A tryptophan, the only one in the target chain, sat in a loop at the edge of the binding site, beside a stretch of largely hydrophobic strands. The target was a putative restriction endonuclease from an unclassified Mucilaginibacter, possibly a single domain of it, and the binder was a 72-residue miniprotein.

Target sequence: MRPIEVILGNQNSFQPDIVYVAEERRDIIRDYVYGAPDIVVEVLWEKNAYYDLRPKKDTYEKYGVKEYIIIDPIAQNADLYVLRDGAYYLHQKAQKSETLKSMILPGFATELEKVFK

Starting binder: QKPTFSEVLKNFLLSLVEFLKKKKKKSFRFLASPLYNSSDGKKKKKRISFRISDKSSEEILKEIKKAFKEEQ

Predicted starting complex, target first:
Amino acid sequence: MRPIEVILGNQNSFQPDIVYVAEERRDIIRDYVYGAPDIVVEVLWEKNAYYDLRPKKDTYEKYGVKEYIIIDPIAQNADLYVLRDGAYYLHQKAQKSETLKSMILPGFATELEKVFK
Amino acid sequence: QKPTFSEVLKNFLLSLVEFLKKKKKKSFRFLASPLYNSSDGKKKKKRISFRISDKSSEEILKEIKKAFKEEQ
């Protein structure tokens, strides 16, 4: 069984931990996901993953991933980037005591205390 | 005590699934990659995928928990 694979352009392949693709864009989901998911979530699992975040973020921004969530189990926080006018803005840097709120799924809110329990 | 990668991934995924079921979103795909121990002793990711349609939240939860068992 293979990891999730997302193909962005001809030369980029990523394996994010969770992808969400809206119903109207479901045709990009085939054997791989061909194109930018609407939301990408990555959960960090080793310290070395920090060194790879900048290139991933830049590529997701370039190809139009609307919301990029980075969850850090060690620091027990999450960063939520939202795409606006072709660029990412850090919409929320949420600590364990806070609720992470999606911008592109209105009403989706996750208490990080429950995520990091 | 701090949670593992798999626990965090599972808990976030469950929160998202519950929300999407509540909003009756039908056509989409979640792809998640829980860790498992391979025969060479390295942790690897494996793919699971869901379509929220006829499955109850409990059935989806059971599938997620099953996929994440290999973390233990």
């Amino acid at each position: 069984m293979r990891p999730i694979e997302v193909i962005l352009g001809n030369q980029n392949s990523f394996q994010p931990d969770i992808v969400y693709v809206a119903e109207e864009r479901r045709d990009i989901i085939r054997d791989y996901v061909y194109g930018a998911p609407d939301i990408v979530v990555e959960v960090l699992w080793e310290k070395n993953a920090y060194y790879d975040l900048r290139p991933k973020k830049d590529t997701y921004e370039k190809y139009g991933v609307k919301e990029y969530i980075i969850i850090d189990p060690i620091a027990q926080n999450a960063d939520l980037y939202v795409l606006r006018d072709g660029a990412y803005y850090l919409h929320q840097k949420a600590q364990k005591s806070e609720t992470l709120k999606s911008m592109i799924l209105p009403g989706f809110a996750t208490e990080l205390e429950k995520v990091f329990k | 005590q701090k949670p593992t990668f798999s626990e965090v991934l599972k808990n976030f995924l469950l929160s998202l699934v519950e929300f999407l079921k509540k909003k009756k979103k039908k056509s989409f795909r979640f792809l998640a990659s829980p860790l498992y121990n391979s025969s060479d002793g390295k942790k690897k990711k494996k793919r699971i995928s869901f379509r929220i349609s006829d499955k109850s939240s409990e059935e989806i939860l059971k599938e997620i928990k099953k996929a994440f068992k290999e973390e233990q």

The binder's first helix lay across the target from that tryptophan, Trp45, past Ile18 and Val43 to Phe108. Its first strand ran alongside the target strand spanning Asp17 to Val21, and its second approached the target's N-terminus. All structures and effects described here were computed, with predicted complexes assessed at their interface, and none was measured. Each trial made replacements in the working design, the best binder so far, and was compared with it.

Trial 1 made the replacements K2I and R29H, and predicted binding was unchanged. Binder Ile2 still touched target Ile74 but lacked the lysine's hydrogen bond to its backbone. Binder His29 stayed against target Ile29 and added a backbone hydrogen bond with target Val21. The starting binder remained the working design.

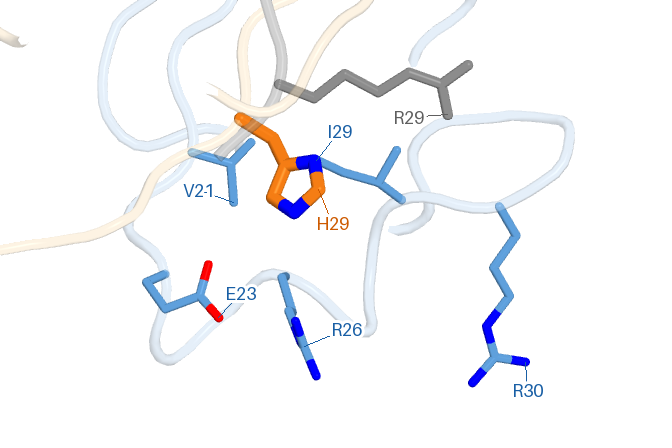
R29H near target Val21 and Ile29, with the old side chain in gray, the new one in orange and target residues in blue. Each close-up shows one of several predicted models, with close polar atoms joined by dashes; the discussion ignores those that don't recur across predictions.

In trial 2, S27I and F28V left predicted affinity where it was. Binder Ile27 kept the serine's contact with target Glu23 and also reached Arg26, while the smaller Val28 still met target Tyr20. An aromatic ring seemed unnecessary for that contact. Neither replacement was kept.

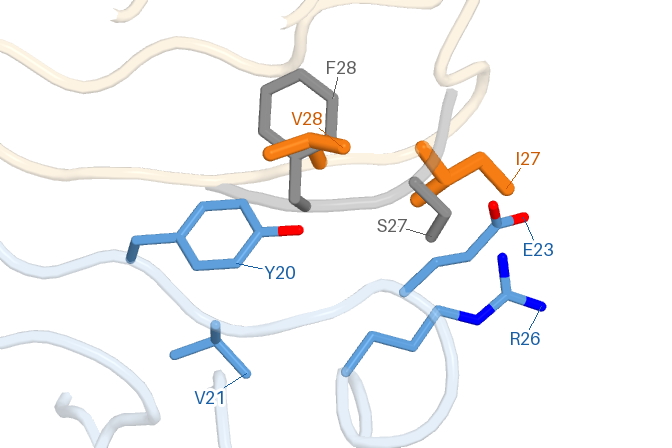
S27I and F28V beside target Tyr20, Glu23 and Arg26.

Trial 3 paired L31M with K46Y, and the predicted effect was neutral. The flexible methionine extended the binder's contact from target Ile4 to Val19, Ile29 and Val33. However, binder Tyr46 only grazed target Met1, and binder Lys45 lost its salt bridge to target Asp17. Gains and losses may have cancelled, and the pair was dropped.

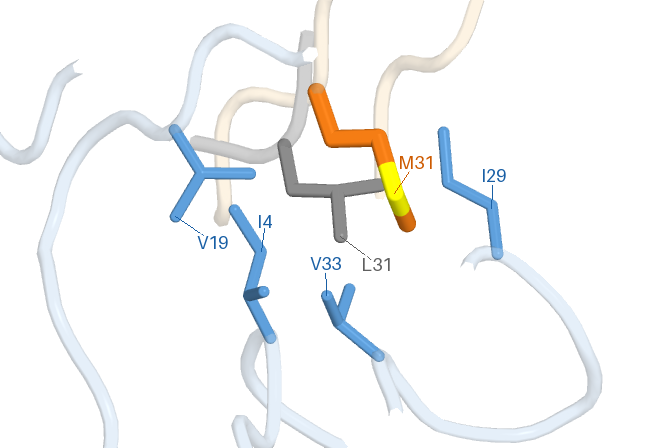
L31M among target Ile4, Val19, Ile29 and Val33.

With L9I and L20P in trial 4, predicted affinity fell. Binder Ile9 held target Asp17 and Ile18 but lost Val43, and Pro20 gave up the leucine's contacts with target Tyr20 and Leu105. Proline also lacks the amide hydrogen that a helix uses, making it the likelier culprit, though the two replacements were not separated.

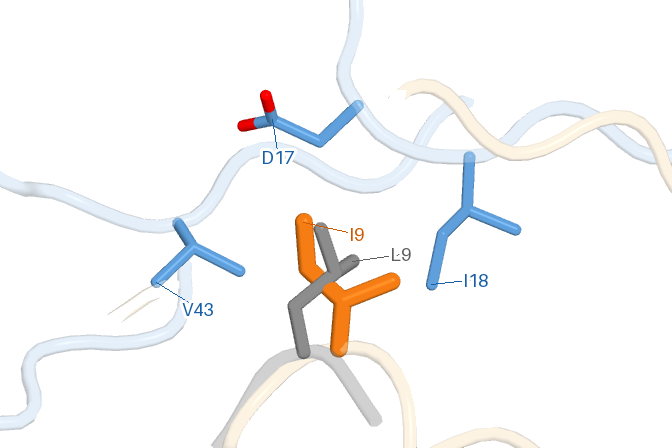
L9I facing target Asp17, Ile18 and Val43.

Trial 5 introduced N11E and L20T, and the variant was predicted to bind worse. Binder Asn11 had hydrogen-bonded to the backbone of target Lys114 and Val115. Glutamate stayed close to both but, having no side-chain donor, made neither bond. The short, polar Thr20 lost hold of target Tyr20 and Leu105, so either change could have been costly.

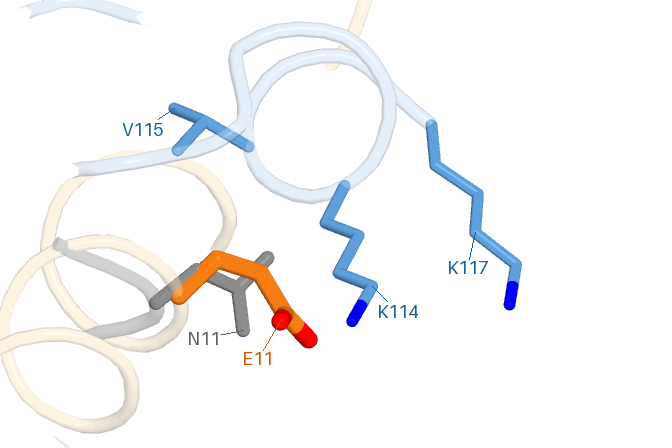
N11E beside target Lys114, Val115 and Lys117.

For F5V and K45L in trial 6, predicted binding held level. Binder Val5 lost touch with target Asp17 but still reached Val43 and Trp45. Leucine at binder position 45 gave up both the salt bridge to target Asp17 and the contact with Pro3. Neither the ring nor that charge pair appeared essential, and the working design stayed as it was.

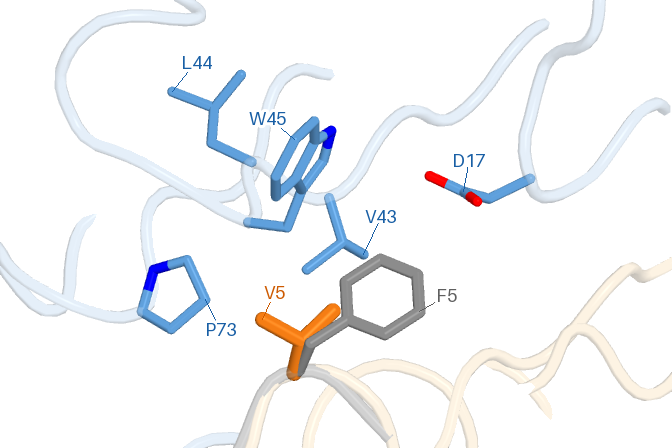
F5V near target Asp17, Val43 and Trp45.

Trial 7 combined L9K with F12L, and predicted binding was reduced. Binder Lys9 formed a salt bridge with target Asp17 but left Ile18. Binder Phe12 had filled a hydrophobic pocket formed by target Ile18, Val41, Ile71, Phe108, Thr110 and Val115, and leucine missed Val41, Phe108 and Thr110. The new charge pair probably could not repay the lost nonpolar burial.

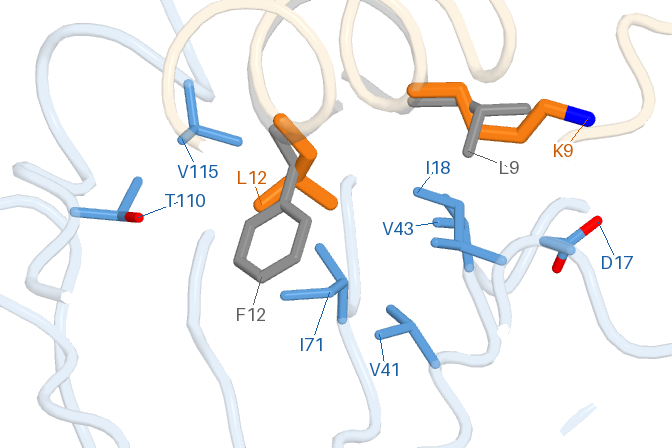
F12L and L9K with target Asp17, Ile18, Val41, Ile71 and Val115.

R29Y and K46Y, in trial 8, made no real difference to predicted affinity. Binder Tyr29 left target Ile29 and only brushed Val19 and Tyr20, while Tyr46 took over the lysine's contact with target Met1. Neither ring found a pocket, and neither was retained.

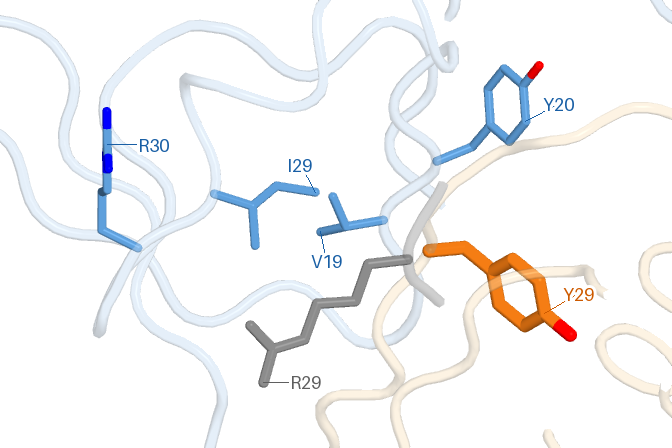
R29Y near target Val19, Tyr20 and Ile29.

Trial 9 brought F12I and S15L, with a negative predicted effect. Like leucine before it, binder Ile12 fell short of target Val41, Phe108 and Thr110. Binder Leu15 touched target Thr110 and Lys114 but could not reproduce the serine's hydrogen bond to Thr110. Two setbacks with smaller side chains at position 12 suggested that the pocket favored the full ring.

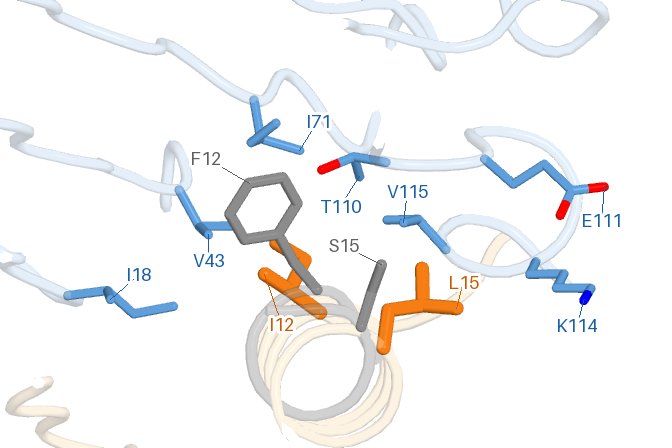
F12I and S15L facing target Ile18, Ile71, Thr110, Lys114 and Val115.

After L9V and L31V in trial 10, predicted binding was about the same. Binder Val9 lost target Asp17 but kept the hydrophobic Ile18 and Val43. Binder Val31 still met target Ile4, and its backbone hydrogen bond moved from target Val19 to Ile18. The smaller side chains were tolerated but not adopted.

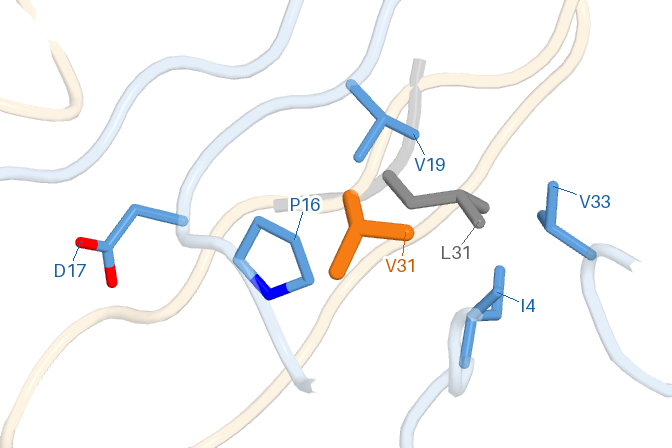
L31V near target Ile4, Asp17 and Val19.

Predicted affinity fell in trial 11, which made F19L and L20F. Binder Leu19 preserved the phenylalanine's contacts with target Leu105, Gly107 and Phe108. Binder Phe20, however, lost target Tyr20 and scarcely reached Leu105, and contacts further back along the helix loosened. Shape, as well as hydrophobicity, seemed to matter here.

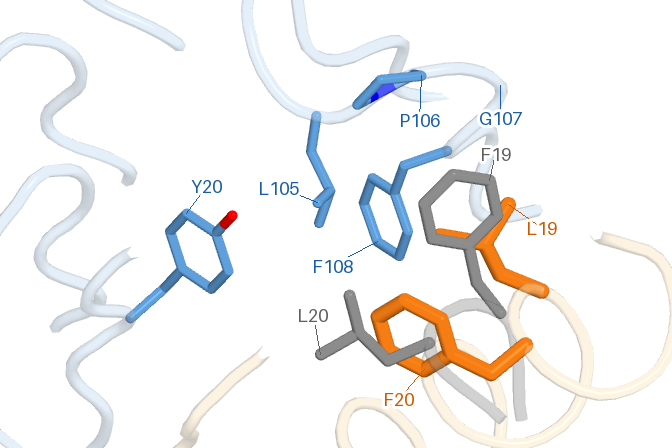
F19L and L20F beside target Tyr20, Leu105 and Phe108.

Trial 12 tested K2V and L31H, and predicted binding was unchanged. Binder Val2 lost the hydrogen bond to target Ile74 and only skimmed that region. Binder His31 kept target Ile4 but no longer paired with the backbone of Val19. Both positions again looked permissive, and the starting binder remained the working design.

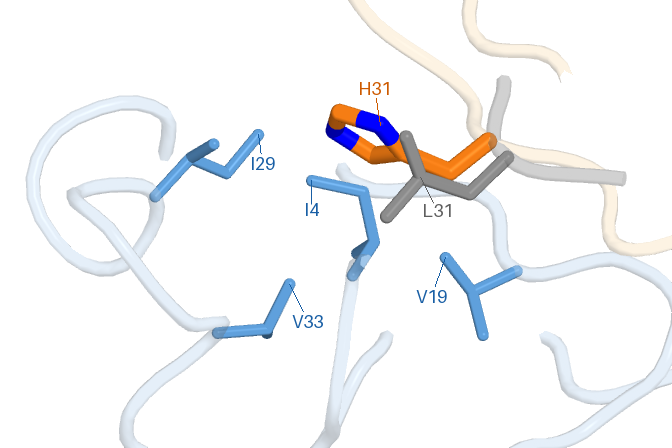
L31H among target Ile4, Val19, Ile29 and Val33.

In trial 13, R29L and S33A improved predicted binding. Binder position 29 moved from target Ile29 to Ile18 and Tyr20, a nonpolar surface suited to leucine. Ala33 lost the serine's hydrogen bonds to target Ile4 and Asp17, but new backbone bonds joined binder Lys26, Phe28 and Phe30 to target Glu23, Val21 and Val19, respectively. Since Val19 had previously paired with binder Leu31, the strand appeared to have slipped by one residue into a better register. Neither replacement could be credited alone, and both entered the working design.

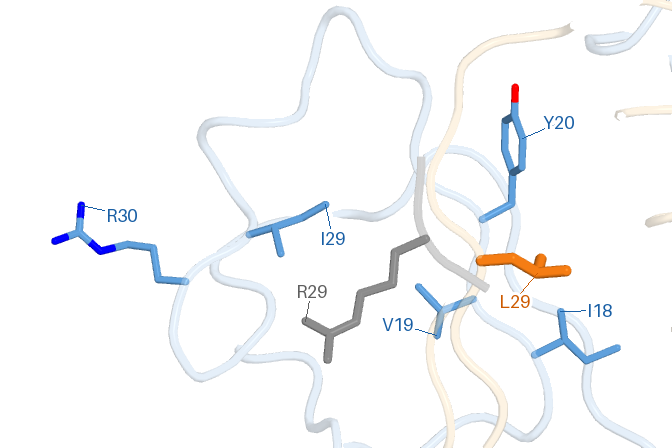
R29L beside target Ile18, Val19, Tyr20 and Ile29.

Trial 14 added L13A and K45M, and predicted affinity rose. Binder Ala13 kept only a trace of the leucine's contact with target Ile18, and position 45 traded a faint contact with target Gln15 for one with Asp17. These changes explained little by themselves. Elsewhere, binder Phe12 reached target Leu100, and binder Leu31 replaced Leu29 against target Ile18, so the smaller alanine may have let helix and strand settle. Both replacements were carried forward.

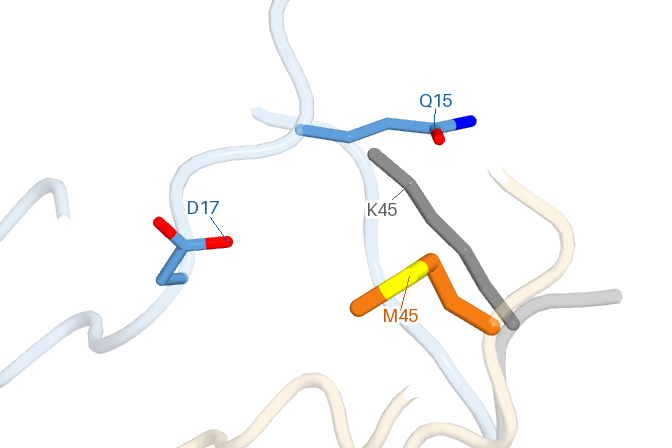
K45M near target Gln15 and Asp17.

With L20M and R51K in trial 15, the binder was predicted to bind far worse. Binder Met20 still touched target Tyr20, but binder Leu29 no longer did. Binder Lys51 failed to keep the arginine's salt bridge with target Glu23, perhaps because lysine is shorter and offers fewer hydrogen-bond donors. The loss could not be assigned to one replacement.

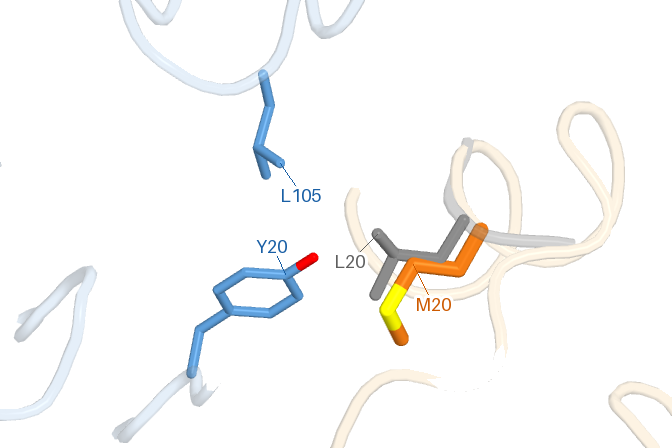
L20M beside target Tyr20 and Leu105.

Trial 16 made F19W and L29H, and the predicted effect was strongly negative. Binder Trp19 kept the old contacts and added a hydrogen bond to the backbone of target Pro106. Yet the more polar His29 made only glancing contact with target Tyr20, binder Leu20 also left that ring, and binder Phe12 lost target Ile18 and Val115. The hydrophobic center seemed to have loosened.

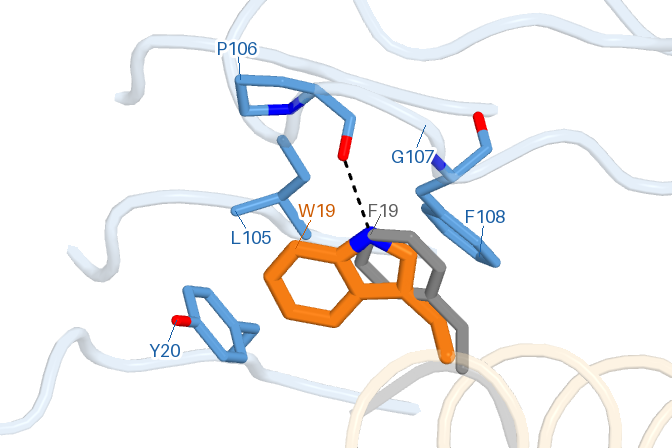
F19W against target Leu105, Pro106, Gly107 and Phe108.

L29H returned in trial 17, alongside K43F, and predicted affinity fell sharply. Binder His29 turned from target Tyr20 toward Ile4 and Ile29, and the backbone bond between binder Lys26 and target Glu23 disappeared. Binder Phe43 kept the lysine's contact with target Trp45 but lost its salt bridge to Asp17. Histidine had been tolerated in place of arginine in trial 1, so its apparent cost here may have been the loss of a leucine that supported the new register.

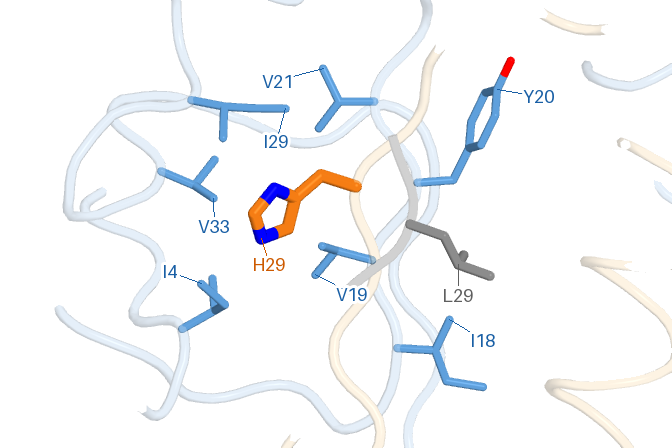
L29H among target Ile4, Ile18, Tyr20 and Ile29.

Trial 18 joined F5L to K43F, and predicted binding was essentially unchanged. Binder Leu5 kept target Val43 and Trp45 while losing Asp17, and Phe43 made no lasting contact. The salt bridge from binder Lys43 thus seemed dispensable, which pointed to L29H as the main liability in the preceding trial. The pair was not kept.

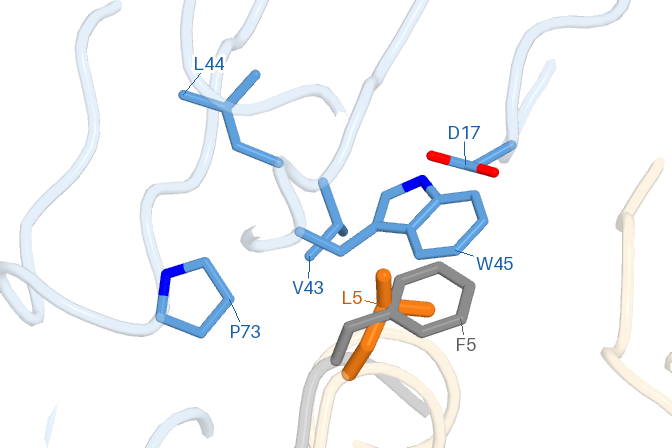
F5L near target Asp17, Val43 and Trp45.

In trial 19, F5L and L9I had a neutral predicted effect. Binder Leu5 again met target Val43 and Trp45, and Ile9 retained all of the leucine's partners, although binder Leu29 lost target Tyr20. This tolerance of isoleucine supported the suspicion that proline had caused the decline in trial 4.

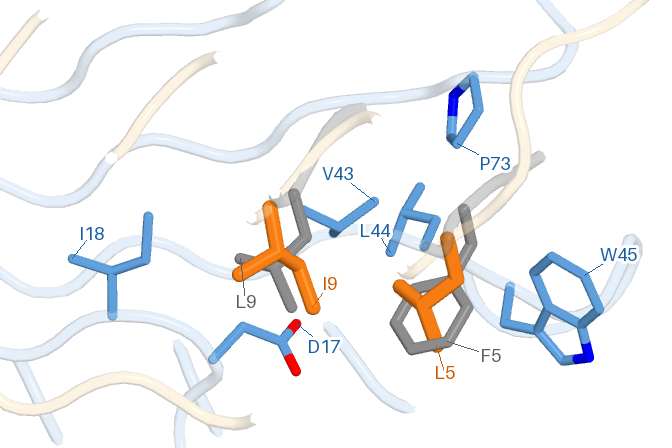
F5L and L9I facing target Asp17, Ile18, Val43 and Trp45.

The best design overall was the one from trial 14, carrying L13A, R29L, S33A and K45M. It was predicted to bind far better than the starting binder, and its interface was modelled with confidence.

Final binder: QKPTFSEVLKNFALSLVEFLKKKKKKSFLFLAAPLYNSSDGKKKMKRISFRISDKSSEEILKEIKKAFKEEQ

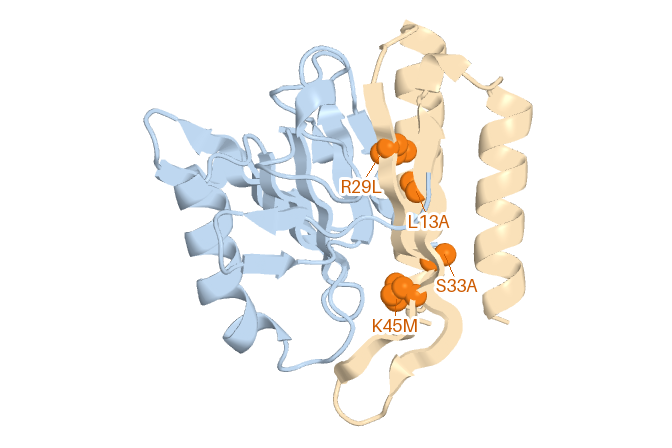
The final complex, with the target in pale blue, the binder in pale orange and side chains that differ from the start as orange spheres.

The predictions favored a binder that joined a hydrophobic helix face to a strand paired with the target's backbone. On the helix, they favored phenylalanine at position 12 for the pocket around target Val41, Ile71 and Phe108, and leucine at 20 against target Tyr20. Binder Asn11 and Ser15 supplied hydrogen bonds at the pocket's rim, and Phe19 covered target Leu105 and Phe108. Positions 5 and 9 accepted several nonpolar side chains. On the strand, the preferred arrangement had leucine at 29 on target Tyr20 and backbone bonds from binder positions 26, 28, 30 and 32, with alanines at 13 and 33 and methionine at 45 accompanying the gains. Binder Arg51 looked worth keeping opposite target Glu23, whereas salt bridges to target Asp17 seemed optional.

Because replacements came in pairs, the warnings remained inferences. The predictions argued against shrinking binder Phe12, against exchanging Leu20 for proline, threonine, phenylalanine or methionine, and against histidine at 29 once the strand had taken its new register.